A Three-Helix Minibinder Against a DUF2835 Family Protein

The residue to watch at this site was an aspartate. It sat on a strand of the target, followed directly by an isoleucine and a leucine, so a binder helix crossing that strand had to satisfy a negative charge and a greasy surface within a few residues of each other. An arginine of the target lay close by, which complicated the choice of partner for the acid.

The target was a DUF2835 family protein from Oceanospirillales, and the binder was a minibinder of three helices. Every structure and every outcome described here was computed, not measured, and any of them could be mistaken.

The target sequence was: MEDRSNSIIVDILISAEDYLQHYQGSVSQVSALARDGRRVRFPSRILQPFVSKEGIHGTFAIQFDEHHKFAGIEKIS

The starting binder sequence was: DNEEEVDIKEFKRQMRRTERSAKKEIARAESKEEKIRILFQFFNFIVRQIKTVAKILLKQGKLKELKELLAMYQKLQKIYIEEEKQ

This is the structural model for those sequences.
């Protein structure tokens, strides 16, 4: 059974216009408020597989390893 | 140090910005079903953000700011109920 204490649940709502203006750069970052109250910052490129013409919207589980490094991301809904 | 604290003014600005983006998406929607989906996504996002911030404000004893946040929630709840009836 995976260690769920290393998963952070975030809700993301970025319009297509905002994505084009703010999140296409190689150094662009997303700052999101996780459901547990933590503020999480990560490179916007992690969300790239989920980009559509309508932007990015959904609930995501971001997995980190024991060293707090990015290990994966999954769209829950 | 204080950068990790909730900045209620910045939170309100972010929520207003998000609302404006949702209104633009709703105006571009081609069907009533799509408009409702966008509204639902926006409402769920905002309510979850408000609940998270409210928990932090309560733990910090910042009751004035908490009352402001709950008033904003009530206004959003009313809007959502009215739009869903369509």
């Amino acid at each position: 059974m995976e260690d769920r204490s290393n998963s952070i649940i975030v809700d993301i709502l970025i319009s297509a216009e905002d994505y084009l203006q703010h999140y296409q750069g190689s150094v662009s970052q997303v700052s999101a408020l996780a459901r547990d109250g933590r503020r999480v910052r990560f490179p916007s490129r992690i969300l790239q597989p989920f980009v559509s013409k309508e932007g990015i919207h959904g609930t995501f589980a971001i997995q980190f390893d024991e060293h707090h490094k990015f290990a994966g991301i999954e769209k829950i809904s | 140090d204080n950068e990790e604290e909730v900045d209620i003014k910045e939170f309100k600005r972010q929520m207003r910005r998000t609302e404006r983006s949702a209104k633009k998406e709703i105006a571009r929607a081609e069907s009533k079903e799509e408009k409702i989906r966008i509204l639902f996504q926006f409402f769920n996002f905002i309510v979850r953000q408000i609940k998270t911030v409210a928990k932090i404000l309560l733990k910090q004893g910042k009751l004035k700011e908490l009352k402001e946040l709950l008033a904003m929630y009530q206004k959003l709840q009313k809007i959502y109920i009215e739009e869903e009836k369509q």

The aspartate is Asp11 of the target, its neighbors are Ile12 and Leu13, and the nearby arginine is Arg35. In the starting model, helix 2 of the binder covered this strand. Binder Phe45 lay against Asp11, Ile12 and Leu13, binder Phe42 rested on Leu13, and binder Arg48 formed a salt bridge with Asp11 while sitting close to the like charge of Arg35. Farther along helix 2, Gln41 hydrogen-bonded to target His57 and Thr52 touched target Leu33. From helix 1, binder Lys24 paired with target Glu17. Substitutions were then tried in turn, each design being compared with the best one so far, the baseline.

The first design carried K24N + F45K, one substitution on helix 1 and one on helix 2. The pair was predicted to be strongly deleterious, and the baseline stayed as it was. Lys24 had made the salt bridge with target Glu17, and Phe45 had covered Asp11, Ile12 and Leu13. With both replaced, the model no longer settled on a reliable placement of the binder. A likely reason is that Asn24 carried no charge to offer Glu17 while Lys45 put a charge among hydrophobic residues, though the pair cannot say which mattered more.

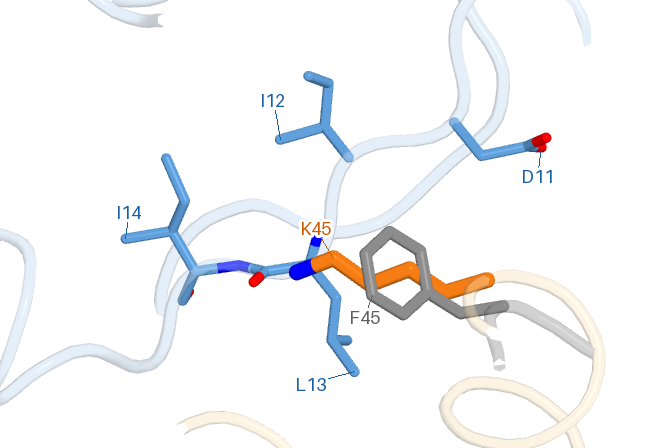
Close-up of F45K laid onto the earlier design's pose, with the old side chain in gray, the new one in orange and target residues Asp11, Ile12, Leu13 and Ile14 in blue. Each close-up shows one of several predicted models, with close polar atoms joined by dashes; only those that persist from model to model count as bonds in the text.

A single substitution on helix 1 came next, S21K. The calculation strongly disfavored it, and the baseline was kept. Ser21 had been only in light contact with target Ser15 and Asp18, yet with lysine there the predicted pose became unreliable. Lysine's positive charge might have been expected to suit Asp18, so charge alone does not account for the result; the much greater size of the side chain may have been the problem.

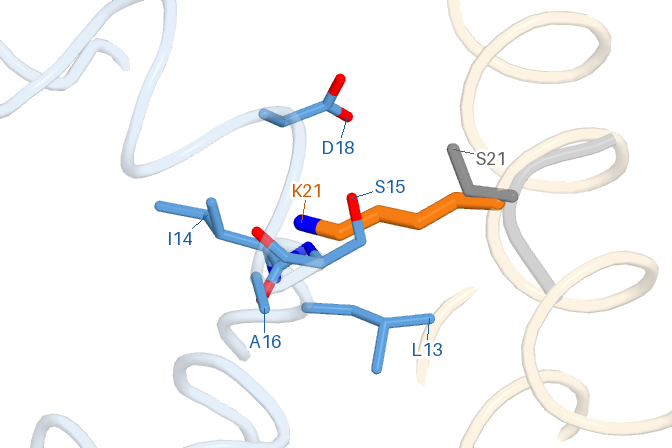
Close-up of S21K laid onto the earlier design's pose, near target residues Leu13, Ile14, Ser15, Ala16 and Asp18.

Q14E was also a helix 1 substitution, made on its own. It was computed to be favorable, and the design carrying it became the new baseline. Gln14 had held no steady contact with the target. Glu14 formed a salt bridge with target Arg39, and binder Arg37 now also lay against target Glu54. The simplest inference is that a negative charge suited the arginine better than a neutral amide did.

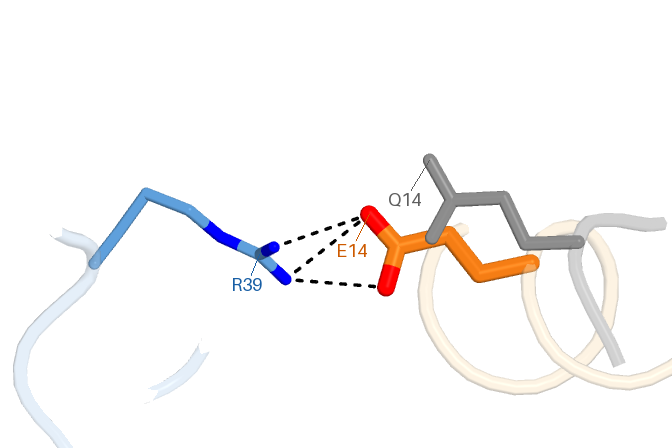
Close-up of Q14E beside target residue Arg39.

The design with F45A + R48K changed two neighbors on helix 2. Its predicted effect was strongly negative, so the baseline did not move. Phe45 had covered Asp11, Ile12 and Leu13. Arg48 had packed against Asp11 and hydrogen-bonded to target Thr59, with Arg35 still uncomfortably near. No dependable pose came back for the variant. Since lysine kept the positive charge at position 48, the loss of the large aromatic side chain at 45 is a reasonable suspect, but the two substitutions were not separated.

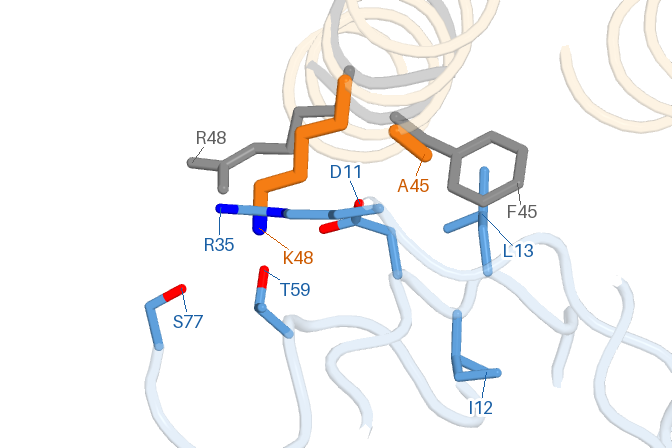
Close-up of F45A and R48K laid onto the earlier design's pose, near target residues Asp11, Ile12, Leu13, Arg35, Thr59 and Ser77.

F11Q + R28L altered two helix 1 positions together. The calculation disfavored this design heavily, and the baseline remained. Phe11 had touched target Leu33 only lightly, while Arg28 had formed a salt bridge with target Glu17. The variant had no pose the model could commit to. Leu28 could not have answered the charge of Glu17, which may be part of the explanation, and Gln11 was a polar replacement facing a leucine.

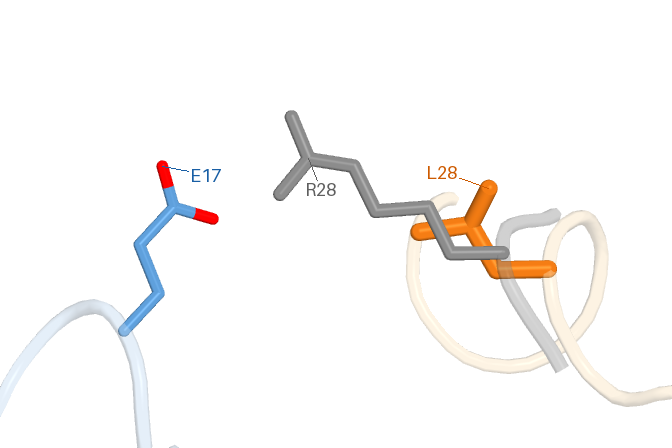
Close-up of R28L laid onto the earlier design's pose, near target residue Glu17.

F11N then changed position 11 alone. It too was predicted to be strongly deleterious, leaving the baseline in place. The original contact between Phe11 and target Leu33 was slight, but placing asparagine there was enough to cost the model its confidence in the pose. A polar amide is a poor match for leucine, which probably contributed, although so light a contact does not fully explain so large an effect.

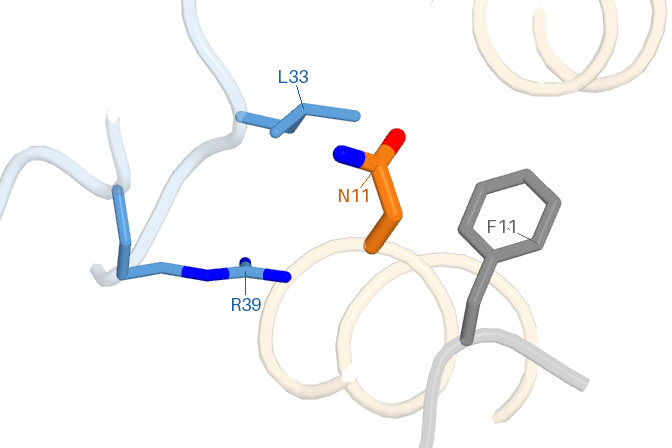
Close-up of F11N laid onto the earlier design's pose, near target residues Leu33 and Arg39.

E4D + R37V paired a position in the loop before helix 1 with one on helix 2. The predicted effect was negative, and the baseline was retained. Glu4 had brushed against target Gly37, Arg38 and Arg39, and Asp4 held nothing steadily. Arg37 had both packed against target Glu54 and formed a salt bridge with it, and Val37 did neither. Losing the positive charge opposite Glu54 offers a plausible reason, with some share possibly owed to position 4.

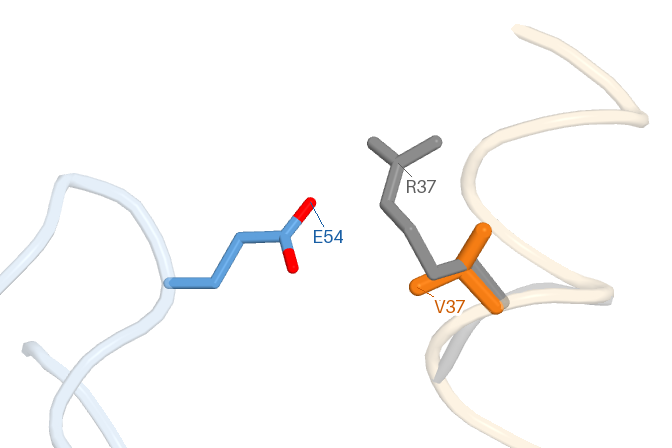
Close-up of R37V near target residue Glu54.

S21A + K24Q returned to helix 1. This design was computed to be unfavorable, and the baseline carried on. In the baseline by then, Ser21 hydrogen-bonded to target Ser15 and Asp18, and Lys24 held its salt bridge with Glu17. Ala21 and Gln24 were left with only light contact to those same residues. Elsewhere, binder Arg37 no longer packed against Glu54, and binder Glu34 came near that residue's like charge. The result fits a loss of polar and charged partners on helix 1, without assigning it to either substitution.

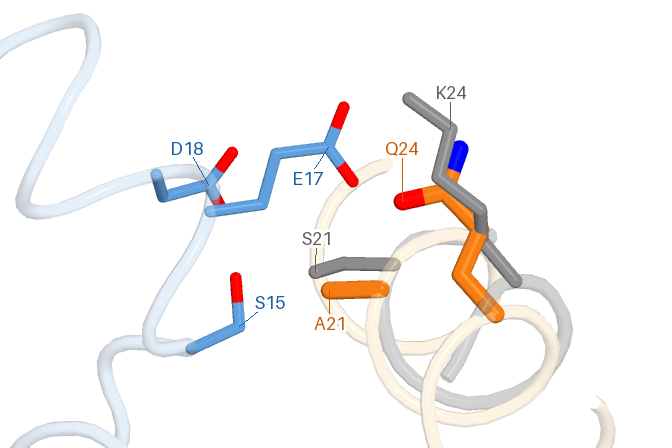
Close-up of S21A and K24Q near target residues Ser15, Glu17 and Asp18.

The design with S21F + R48N touched helix 1 and helix 2 at once. It was predicted to be deleterious, and the baseline was unchanged. Phe21 found no steady contact where Ser21 had hydrogen-bonded to Ser15 and Asp18. Asn48, by contrast, hydrogen-bonded to Asp11 and packed on it, although the bond to Thr59 was gone. Binder Glu25 lost its contact with Ser15, and Phe42 its contact with Leu13. Because Asn48 still engaged the aspartate, the bulky, nonpolar Phe21 looks the likelier source of trouble, but that remains an inference.

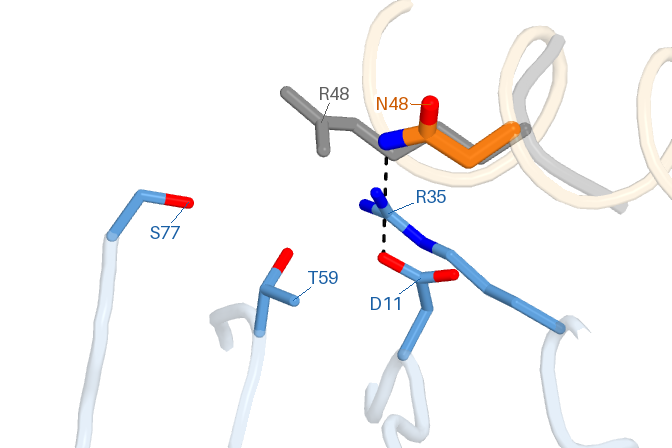
Close-up of R48N near target residues Asp11, Arg35, Thr59 and Ser77.

D1S + Q77K changed the loop at the start of the chain and a position on helix 3. The pair was favored by the calculation and became the new baseline. Neither position had a steady contact with the target before or after, and the one recorded difference at the interface was that Arg37 stopped packing against Glu54. The contacts therefore do not explain the gain, and nothing shows which substitution was responsible.

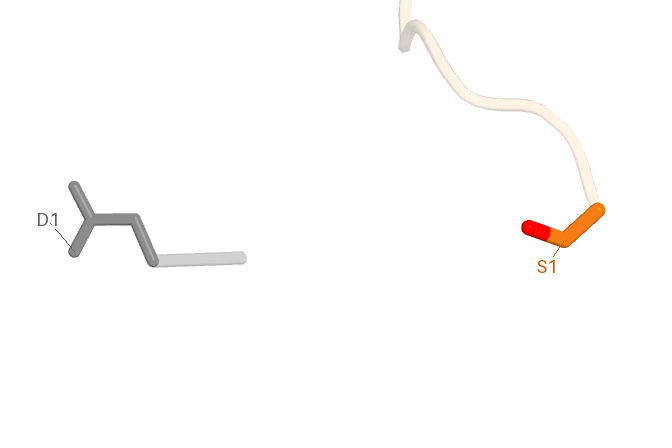
Close-up of D1S, with the old binder laid onto the new pose and no target residue close enough to be drawn.

K24Y + Q49F put an aromatic side chain on each of two helices. The predicted effect was strongly negative, and the baseline held. Lys24 had formed the salt bridge with Glu17, and Gln49 had lightly touched Asp11 and Leu33. The model gave no trustworthy placement for the variant. Tyrosine lacks the positive charge that lysine offered to Glu17, which may account for some of the damage; the part played by Phe49 is unknown.

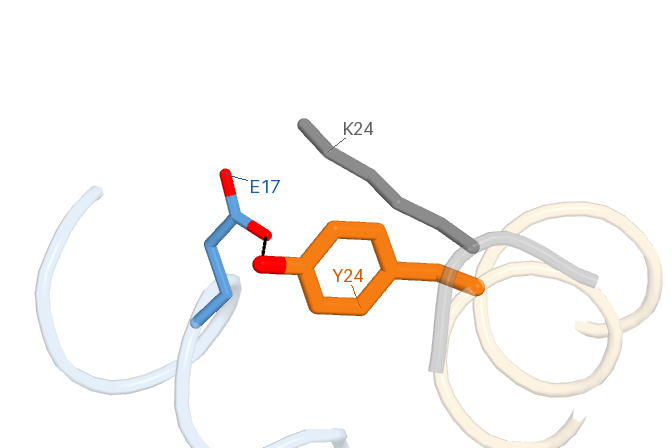
Close-up of K24Y near target residue Glu17.

E14R + R28S revisited two charged positions on helix 1. The calculation disfavored the design, and the baseline was kept. Glu14 had paired with target Arg39 and Arg28 with target Glu17; both salt bridges vanished, and so did the one between binder Arg48 and Asp11. Arg14 placed a like charge opposite Arg39, which is probably part of the cause, alongside the loss of charge at position 28.

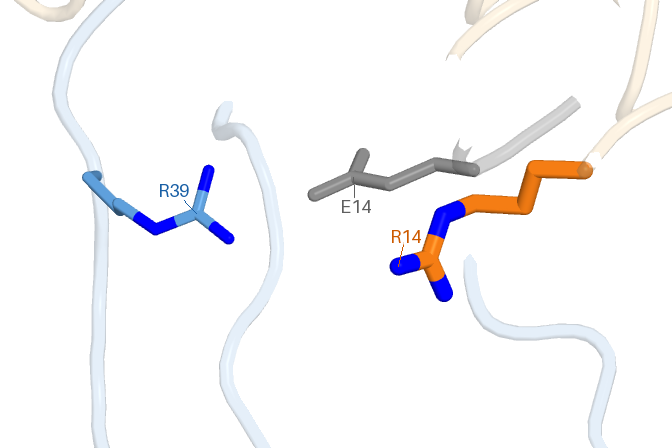
Close-up of E14R near target residue Arg39.

Q41Y + T52M enlarged two side chains on helix 2. It was predicted to be strongly deleterious, and the baseline stood. Tyr41 still lay against His57 but had lost the hydrogen bond. Met52 kept Leu33 and Arg35 and added Ala34, and Phe11 now packed on Leu33 as well. Against that, Phe42 let go of Leu13, and binder Ile56 let go of target Gly37. One reading is that the larger side chains shifted the helix off neighboring contacts, so that added contact in one place did not pay for losses in others.

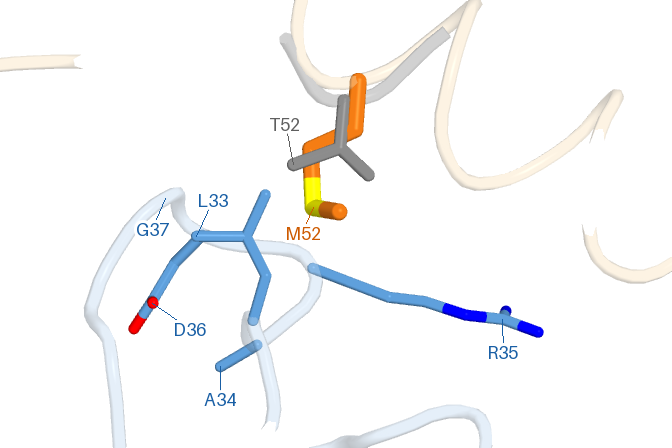
Close-up of T52M near target residues Leu33, Ala34, Arg35, Asp36 and Gly37.

F45S + R48V went back to the pair facing the aspartate strand. The design was computed to be highly unfavorable, and the baseline was untouched. Phe45 had covered Asp11, Ile12 and Leu13, and Arg48 had packed on Asp11 and bridged to it while lying near Arg35. The variant yielded no reliable pose. The pair swapped the polarity of the two positions, giving a small polar side chain to the greasy patch and a nonpolar one to the acid, which seems a poor fit on both counts.

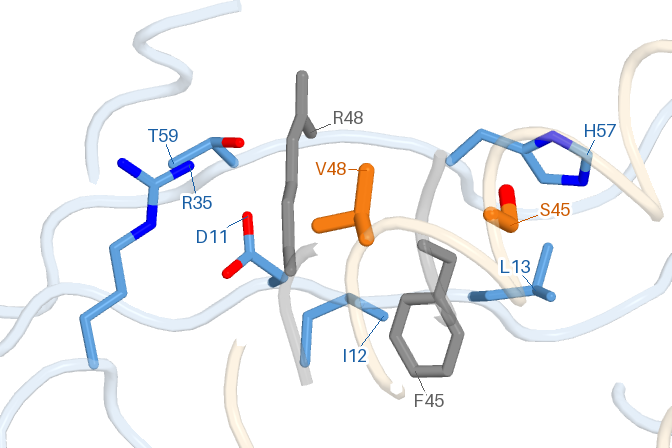
Close-up of F45S and R48V near target residues Asp11, Ile12, Leu13, Arg35, His57 and Thr59.

E5L + Q41K combined a loop position with one on helix 2. This design was predicted to be neutral, so the baseline was not replaced. Position 5 had no steady contact with either residue. Lys41 gave up the hydrogen bond to His57 but packed on both His57 and Leu13. Binder Gln49 picked up Leu33, while Arg37 lost its salt bridge with Glu54. Gains and losses may simply have balanced.

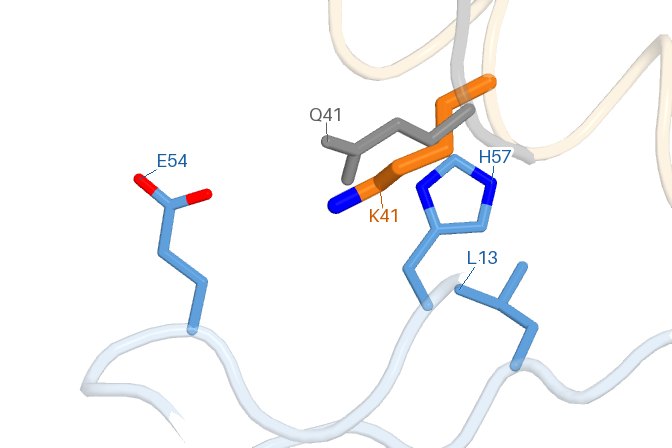
Close-up of Q41K near target residues Leu13, Glu54 and His57.

F42D was a lone substitution on helix 2. Its predicted effect was negative, and the baseline continued. Both Phe42 and Asp42 were modelled against target Leu13, so the contact itself survived. What changed was its character: a charged side chain is a poor companion for leucine, and that is the likely reason.

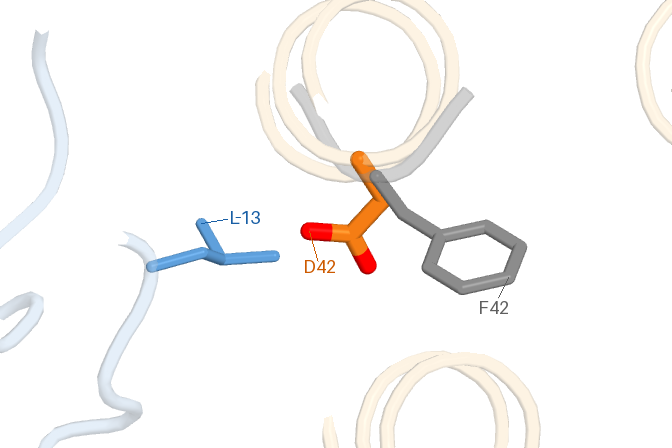
Close-up of F42D near target residue Leu13.

Q41N, again a single substitution, shortened the side chain facing His57. The calculation found it neutral, and the baseline remained. Asn41 still packed on His57 without the hydrogen bond, and Arg37 regained its packing against Glu54. That new contact may have offset the lost bond.

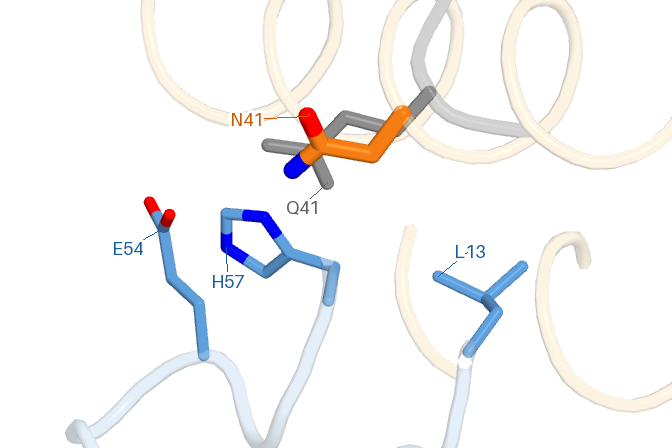
Close-up of Q41N near target residues Leu13, Glu54 and His57.

R48S + K75E joined the position facing Asp11 with one on helix 3. The design was predicted to be beneficial and became the new baseline. Arg48 had packed on Asp11 and formed a salt bridge with it, but close to the like charge of Arg35. Ser48 replaced all of that with a hydrogen bond to Asp11. Position 75 had no steady contact before or after. Relief from the repulsion by Arg35, with a polar link to the aspartate preserved, is a sensible explanation, though a contribution from Glu75 cannot be excluded.

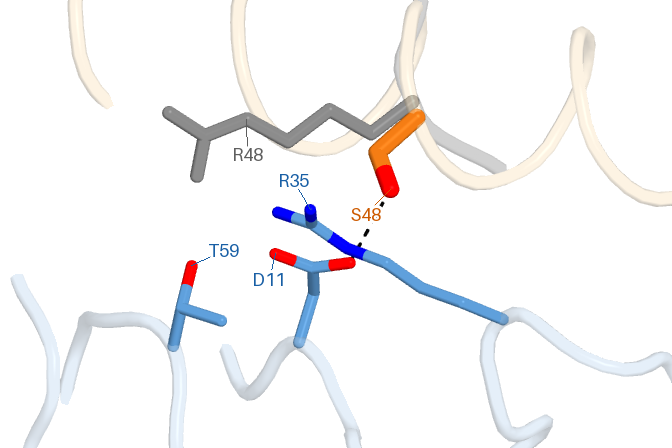
Close-up of R48S near target residues Asp11, Arg35 and Thr59.

F11V + F42Y altered one hydrophobic position on helix 1 and one on helix 2. The pair was favored by the calculation, and this design became the baseline. Val11 packed on Leu33, which Phe11 had only grazed, while Tyr42 touched Leu13 as lightly as Phe42 had. Binder Thr18 gained Leu13, Ser48 now packed on Asp11, and Ser21 lost its hydrogen bond to Ser15. The smaller nonpolar side chain at 11 may have fitted Leu33 better, but the two substitutions were never tried apart.

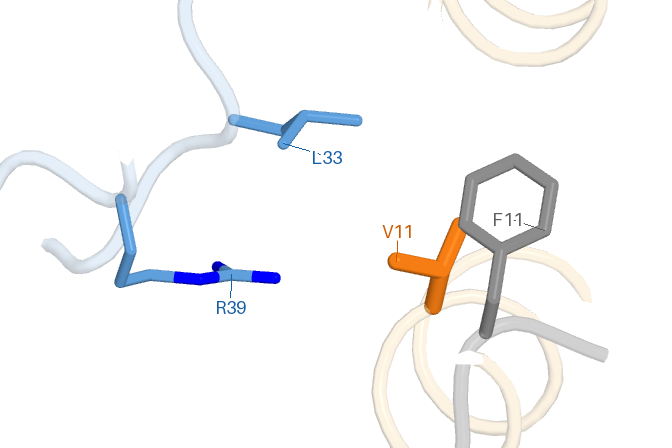
Close-up of F11V near target residues Leu33 and Arg39.

That design, carrying Q14E, D1S, Q77K, R48S, K75E, F11V and F42Y, was the best overall, and its predicted advantage over the starting binder was large.

The final binder sequence was: SNEEEVDIKEVKREMRRTERSAKKEIARAESKEEKIRILFQYFNFIVSQIKTVAKILLKQGKLKELKELLAMYQELKKIYIEEEKQ

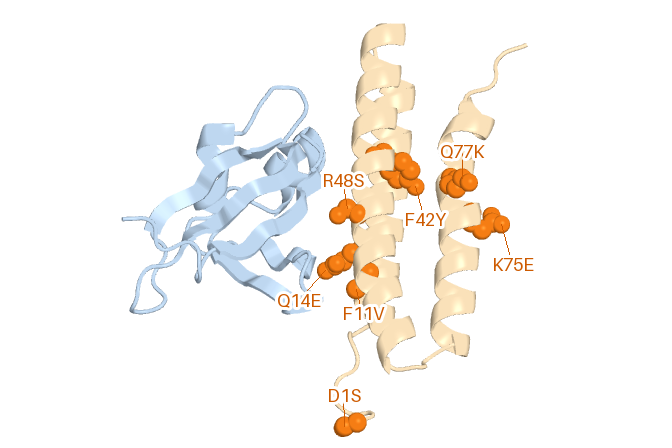
The whole final complex, with the target in pale blue, the binder in pale orange and the side chains that differ from the start shown as orange spheres.

What, then, did this target want from a binder, as far as the predictions can say? At the center, they favored a large aromatic side chain at position 45, against Asp11, Ile12 and Leu13. Lysine, alanine and serine there all went with heavy predicted losses, though always alongside a second substitution. Beside it, position 48 appeared to want something small and polar: serine reached Asp11 without bringing a positive charge near Arg35. Asparagine also reached Asp11, but it was tried only together with S21F.

Toward Leu33, position 11 was best served by a nonpolar side chain, with valine in the best design and both amides disfavored. At position 42, phenylalanine and tyrosine were each compatible with good designs, while aspartate was not.

Around this core, the predictions favored matching charges: a negative one at 14 for Arg39, and positive ones at 28 for Glu17 and at 37 for Glu54. Lysine at 24 also served Glu17 in the earlier models, and every design that replaced it fared worse, always with another substitution present. Position 21 favored a small side chain able to hydrogen-bond with Asp18; lysine alone was strongly disfavored, and alanine and phenylalanine appeared only in losing pairs. Position 41, against His57, was more forgiving, since asparagine was neutral and lysine was neutral in a pair. Threonine at 52 sat well on Leu33 and Arg35, and the only test of a larger side chain there, made together with Q41Y, was poor.

The things to avoid were charge or lost bulk in the greasy patch, like charges facing Arg35 or Arg39, and oversized side chains where a small one already fitted. Two of the favored pairs also included substitutions far from the target, a reminder that the interface contacts did not account for everything.